A single cysteine sits among the helical leucines and isoleucines that form this site on the target, a PD-(D/E)XK nuclease family transposase from Flavobacteriaceae (possibly one domain of it).

Target sequence: MTYSMLEYSKMVLKKVSFDLKLFCKELEKAISRLMPEEIEELKDWLYQFITDKPELKQSLIYIKA

Starting nanobody: QVQLQESGGGLVQPGGSLTLSCAASGYTYKSLMMGWFRQAPGKENEGVAAILVVLDLTTYADSVKGRFTISRDNAKDTVYLRMNSLKPEDTAIYYCASINRDRHTDDVDEYWGQGTQVTVSS

Backbone model:
């Protein structure tokens, strides 16, 4: 198991993906702790993660009033 | 307290274009996400487009991909939705929403505008 901050950040974002407010909060924290090249990798990963996870896409683009 | 105000809605013919804007006012510390949602008569609220602000990463509903573009003015807390090739099914009240970190409490809260009507009809 790697201890990289990038891999840890991905793990945390997966765990909170069903709560949009918490997801945004943890994303901000992750960005503050990563190097620029890690942020670019996180961005690529997140794009794919959102595309591959209908429930997260639903949370980001479908909110009941 | 953050207040969101939408503008730019109206009546337009099929195939037409509109640009919505959403201005944030009041006391904000940092926006984490801004987006557009819509509700058509008799339907549930659905997401249209969103920006994850810290990454400038955009996402779109499949029904609007290629036709709508979300953008943000980094110098202002203003988000835009450029809508091209409008169809009657795009008729809805469009709401701006924001998820912000509160300056006083450092809590994360969700804020909504009052909505602007978009009607696409001949």
């Amino acid at each position: 198991m790697t201890y990289s901050m990038l891999e840890y950040s991905k793990m945390v974002l997966k765990k909170v993906s069903f709560d949009l407010k918490l997801f945004c909060k943890e994303l901000e924290k992750a960005i503050s702790r990563l190097m620029p090249e890690e942020i670019e990798e996180l961005k690529d990963w997140l794009y794919q993660f959102i595309t591959d996870k209908p429930e997260l896409k639903q949370s980001l683009i479908y909110i009941k009033a | 307290q953050v207040q969101l105000q939408e503008s730019g809605g109206g009546l337009v013919q099929p195939g037409g274009s509109l640009t919505l804007s959403c201005a944030a006012s009041g006391y904000t510390y940092k926006s984490l996400m801004m987006g557009w949602f819509r509700q058509a008569p008799g339907k549930e609220n659905e997401g249209v487009a969103a920006i994850l602000v810290v990454l400038d990463l955009t996402t779109y509903a499949d029904s609007v991909k290629g036709r709508f573009t979300i953008s943000r003015d980094n110098a202002k807390d203003t988000v835009y939705l450029r809508m091209n090739s409008l169809k009657p099914e795009d008729t809805a009240i469009y709401y701006c929403a924001s998820i912000n970190r509160d300056r006083h409490t450092d809590d994360v809260d969700e804020y909504w505008g009052q909505g602007t009507q978009v009607t696409v009809s001949s």

Numbering is sequential along each chain, not by an antibody scheme. The structures are modeled, so every effect on binding is a prediction rather than a measurement.

That cysteine, target C24, lies against the nanobody's CDR1 and CDR3. CDR2 covers target L27, I31 and Y47, while the framework meets target I61 through I63. All substitutions are in the binder.

## Variant 1: L52->Y + I99->T

CDR2's L52 grazes a hydrophobic patch around target F23, and CDR3's I99 contacts target L20, K21 and C24. The pair is predicted to be tolerated but is not kept. Y52 rests against target F23, L27 and I50, and T99 retains its partners. The pose shifts, and lost packing at target E28 and I61 may cancel the gains.

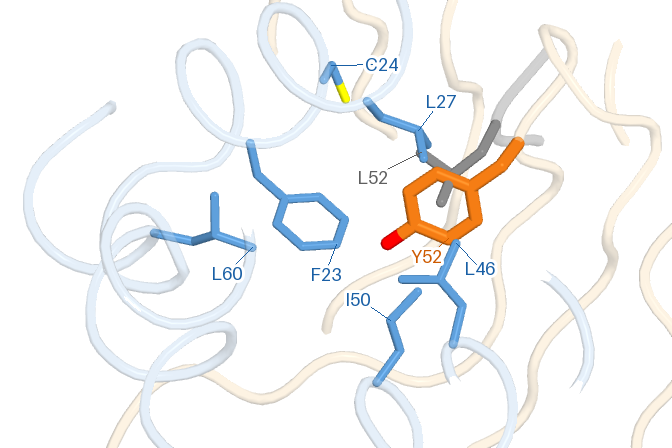
L52->Y near target F23, L27 and I50, with the old side chain gray, the new one orange and target residues blue. Only one of the repeated predictions is pictured each time, with dashes for its possible hydrogen bonds; the discussion ignores those that don't recur across predictions.

## Variant 2: L55->I

CDR2's L55 touches target L27, I31 and K43, with a backbone hydrogen bond to K43. The substitution is predicted to improve binding and enters the working design. I55 additionally reaches target L42, and the hydrogen bond passes to binder D56. Isoleucine's earlier branching probably suits this groove between helices.

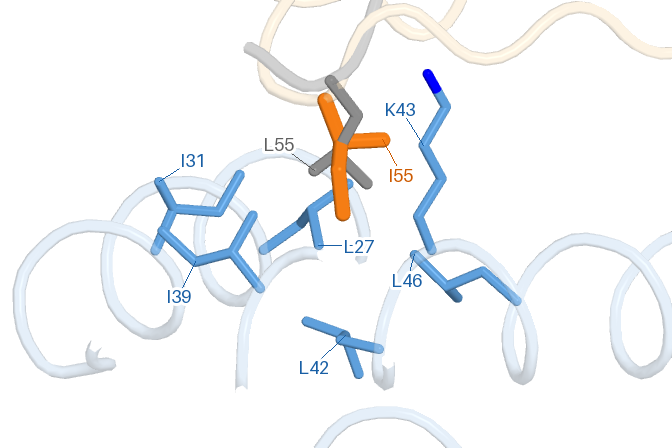
L55->I among target L27, I31, L42 and K43.

## Variant 3: I55->S + T58->N

I55 occupies that groove, while nearby T58 brushes target Y47. This variant is predicted to be severely damaging. No reliable pose emerges. Losing I55's hydrophobic bulk is the likelier cause, though N58 may contribute.

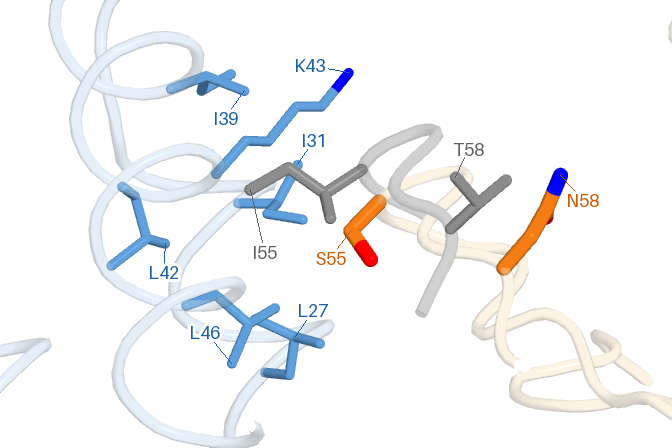
I55->S + T58->N with target L27, I31 and L42.

## Variant 4: L32->F + D109->P

CDR1's L32 contacts target C24 and E28, and CDR3's D109 forms a salt bridge with target K21. The combination is computed to be unfavorable. F32 adds target K25, but the K21 bridge disappears, as does binder K30's bridge to target E28. Either the larger ring or proline's rigidity could be responsible.

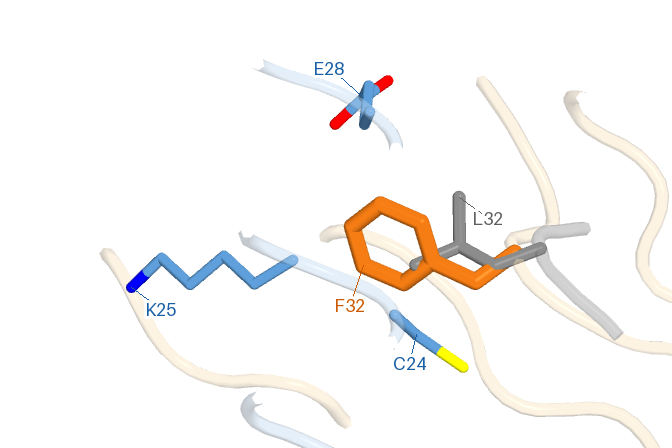
L32->F beside target C24, K25 and E28.

## Variant 5: V54->L + D109->Y

CDR2's V54 lies against target L27, E28 and I31, while D109 pairs with target K21. Together the changes are predicted to diminish binding. L54 loses target L27, Y109 reaches target I63 and the L60 backbone, and the pose moves. That movement may explain why binder K30 and L32 leave target E28.

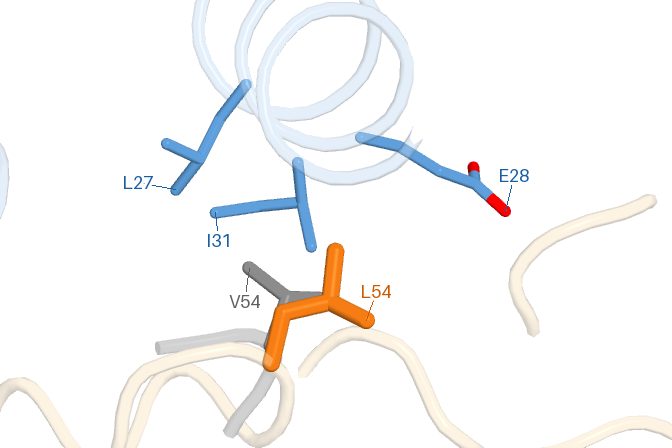
V54->L beside target L27, E28 and I31.

## Variant 6: D56->T + T59->N

In CDR2, D56's backbone hydrogen-bonds to target K43, and T59 skims target I50. The pair is computed to be neutral and is not adopted. N59 meets target I61, and T56 preserves the bond, presumably because it needs no particular side chain.

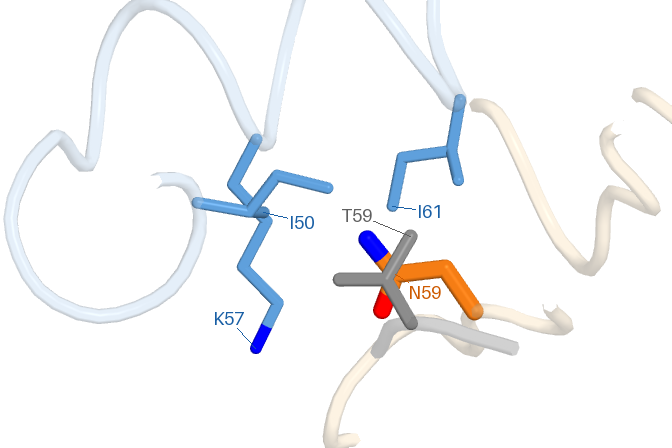
T59->N near target I50, K57 and I61.

## Variant 7: L52->Y + L57->G

L52 sits loosely near target F23, while CDR2's L57 covers target K43, L46 and Y47. The result is inferior by the score. Y52 gains packing in a shifted pose, but G57 holds no lasting contact. Since Y52 is tolerated in variant 1, removing the leucine at 57 is the stronger suspect.

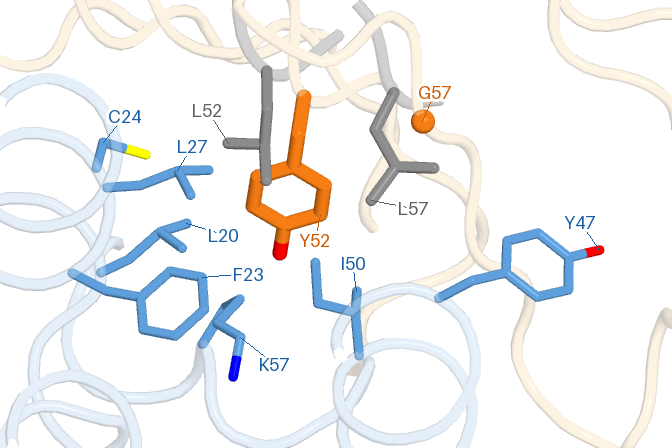
L52->Y + L57->G with target F23, Y47 and I50.

## Variant 8: I55->Y + I99->Y

I55 fills the groove by target L42, and I99 touches target L20, K21 and C24. The tyrosines are predicted to impair binding greatly. The complex cannot be modeled confidently; crowding at either position is plausible.

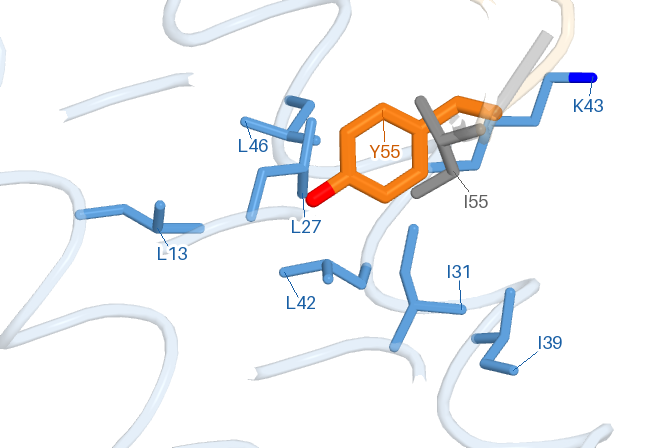
I55->Y laid onto the earlier design's pose, near target L27, I31 and L42.

## Variant 9: M33->L + D106->G

CDR1's M33 contacts target L20, while CDR3's D106 has no regular partner. Predicted binding is essentially unchanged, so the working design stands. L33 keeps target L20 and adds C24, apparently an even exchange of hydrophobic side chains.

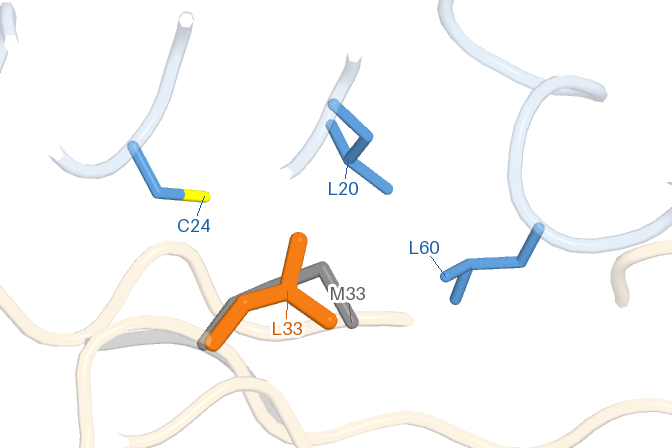
M33->L near target L20, C24 and L60.

## Variant 10: L32->H

L32 rests on target C24 and E28. Histidine here is predicted to be damaging. The pose is uncertain, but a polar ring may be a poor replacement for leucine against the cysteine.

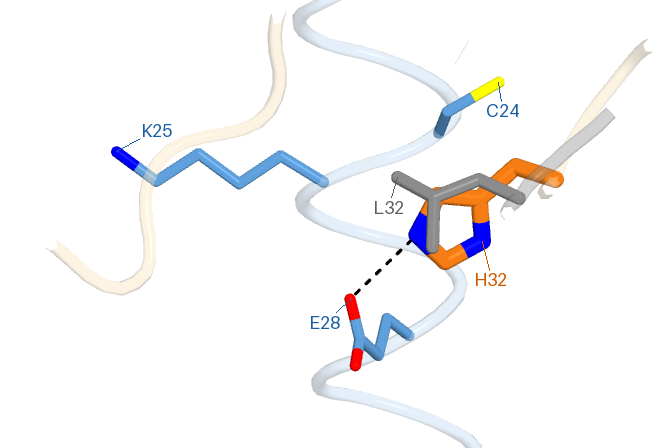
L32->H beside target C24, K25 and E28.

## Variant 11: M33->L + D109->H

M33 touches target L20, and D109 bridges to target K21. These substitutions are predicted to be tolerated, and neither is kept. L33 again adds target C24, while the salt bridges from binder positions 109 and 30 vanish, suggesting that neither bridge is essential.

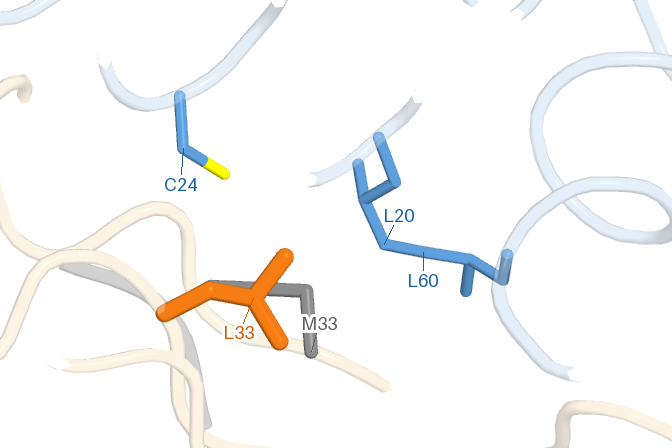
M33->L with target L20, C24 and L60.

## Variant 12: A97->Y + E110->T

In CDR3, A97 makes no consistent contact, and E110 only grazes target K21 and I63. The pair is predicted to boost binding and is carried forward. Both new residues press against target I63. A ring and a methyl group probably cover this hydrophobic side chain well, though their contributions cannot be separated.

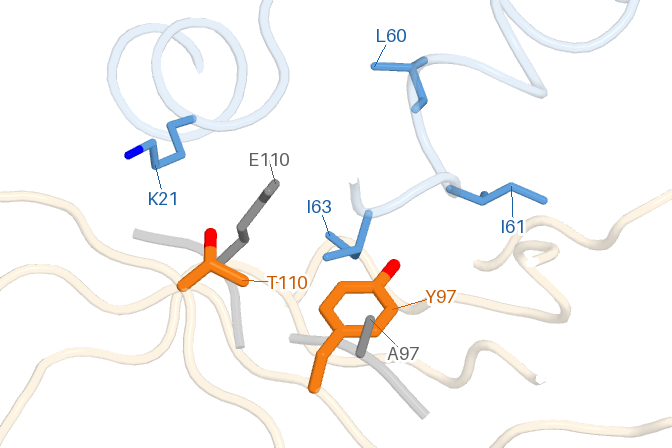
A97->Y + E110->T near target L60, I61 and I63.

## Variant 13: D56->G

D56 holds target K43 through its backbone. Glycine is computed to be neutral, and D56 stays. G56 only brushes that lysine, so the hydrogen bond seems to matter little.

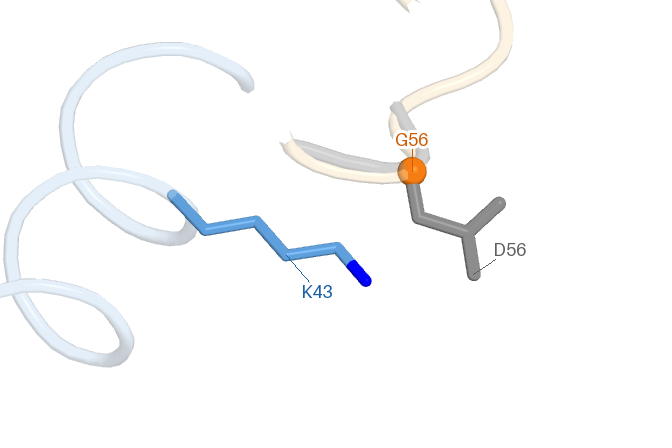
D56->G beside target K43.

## Variant 14: D106->Y

D106 now lightly touches target K25. The variant is about level by the score and is set aside. Y106 finds no stable partner, probably leaving its ring in solvent.

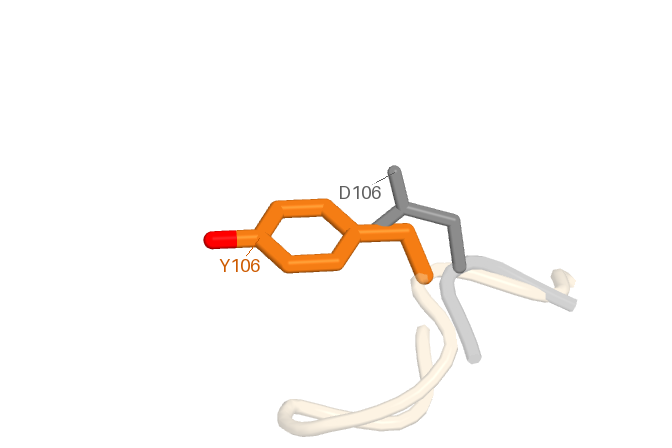
D106->Y, with no target residue close enough to draw.

## Variant 15: M33->L + A50->D

M33 now contacts target L20 and C24, and CDR2's A50 skims target I61. The combination is predicted to be advantageous and becomes the working design. L33 meets target C24 and L60, D50 takes over binder D62's salt bridge to target K57, and framework F37 and N45 engage target I61. This rearrangement may explain the gain, but neither substitution is isolated.

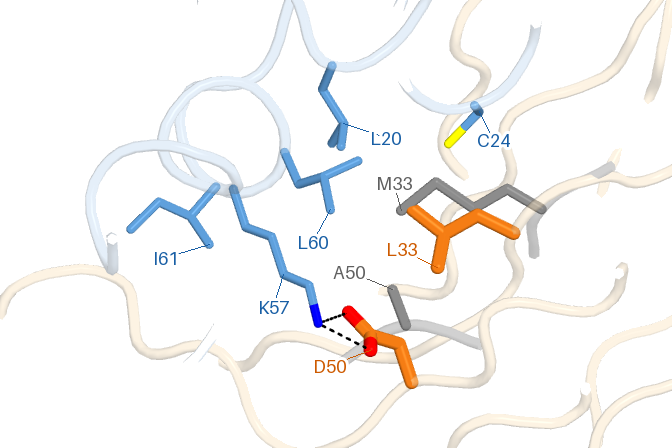
M33->L + A50->D with target C24, K57, L60 and I61.

## Variant 16: D50->A + R103->L

D50 pairs with target K57, while CDR3's R103 has no persistent contact. This variant is superior by the score, and both changes stay. A50 settles on target I61, binder L33 regains target L20, and framework F37 and N45 move from target I61 to Y62. L103 finds no partner. The D50 bridge appears dispensable, although an indirect benefit from L103 could mask its loss.

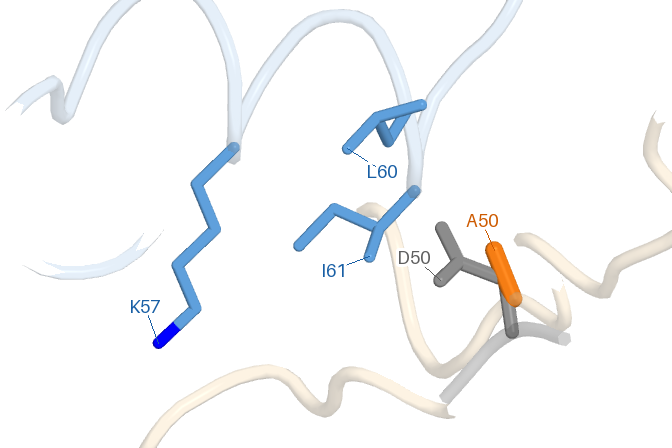
D50->A near target K57, L60 and I61.

## Variant 17: T58->P + D107->E

Neither CDR2's T58 nor CDR3's D107 consistently touches the target. The pair is computed to be favorable and joins the working design. The new residues also lack partners, so contacts do not explain the gain. Proline might stiffen CDR2.

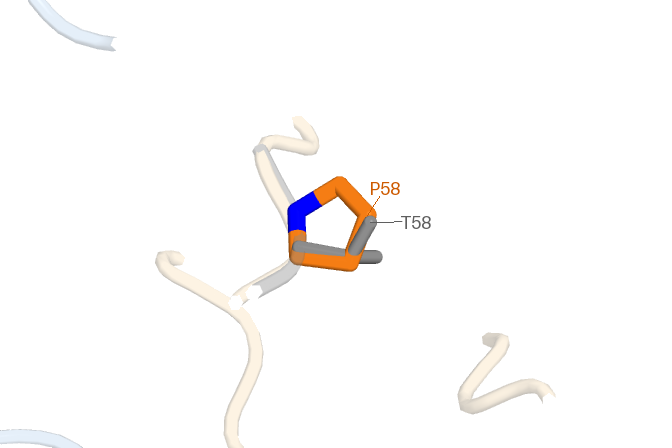
T58->P, with no target residue near enough to show.

## Variant 18: L52->V

L52 now sits firmly against target L27 and L60. Valine is predicted to impair binding severely and is not kept. V52 scarcely reaches either leucine, and contacts with target Y62 and I39 are lost elsewhere. The shorter side chain likely leaves a central gap that loosens the interface.

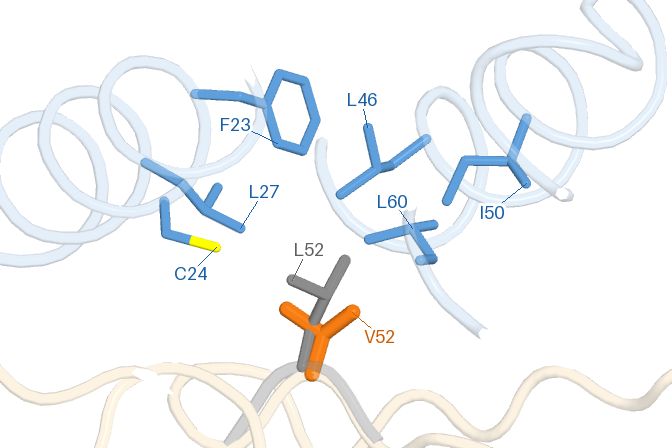
L52->V among target F23, L27 and L60.

## What the predictions favor

The best design is variant 17, far superior to the start by the score and confidently modeled. It carries M33->L + L55->I + T58->P + A97->Y + R103->L + D107->E + E110->T.

Final sequence: QVQLQESGGGLVQPGGSLTLSCAASGYTYKSLLMGWFRQAPGKENEGVAAILVVIDLPTYADSVKGRFTISRDNAKDTVYLRMNSLKPEDTAIYYCYSINRDLHTDEVDTYWGQGTQVTVSS

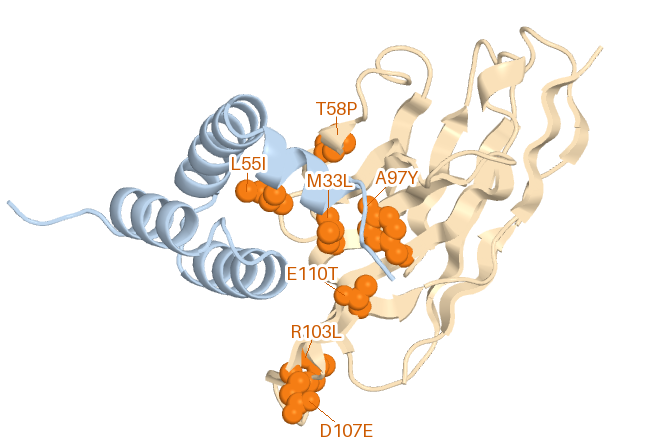
The final complex, with the target pale blue, the binder pale orange and side chains that differ from the start as orange spheres.

The predictions favor closely fitted aliphatic side chains over the target's helices: binder L52 against target L27 and L60, I55 in the groove by target I31 and L42, and L57 over target L46 and Y47. Binder L32 and L33 cover target C24, while Y97 and T110, favored as a pair, join framework W112 around target I63.

Salt bridges to target K21, K25, E28 and K57 surround this core, but several polar contacts look negotiable, with binder positions 56, 106 and 109 each accepting a replacement. Avoid valine at 52 and histidine at 32. On the weaker evidence of paired substitutions, also avoid serine or tyrosine at 55, glycine at 57, and extra bulk at 32 or 54.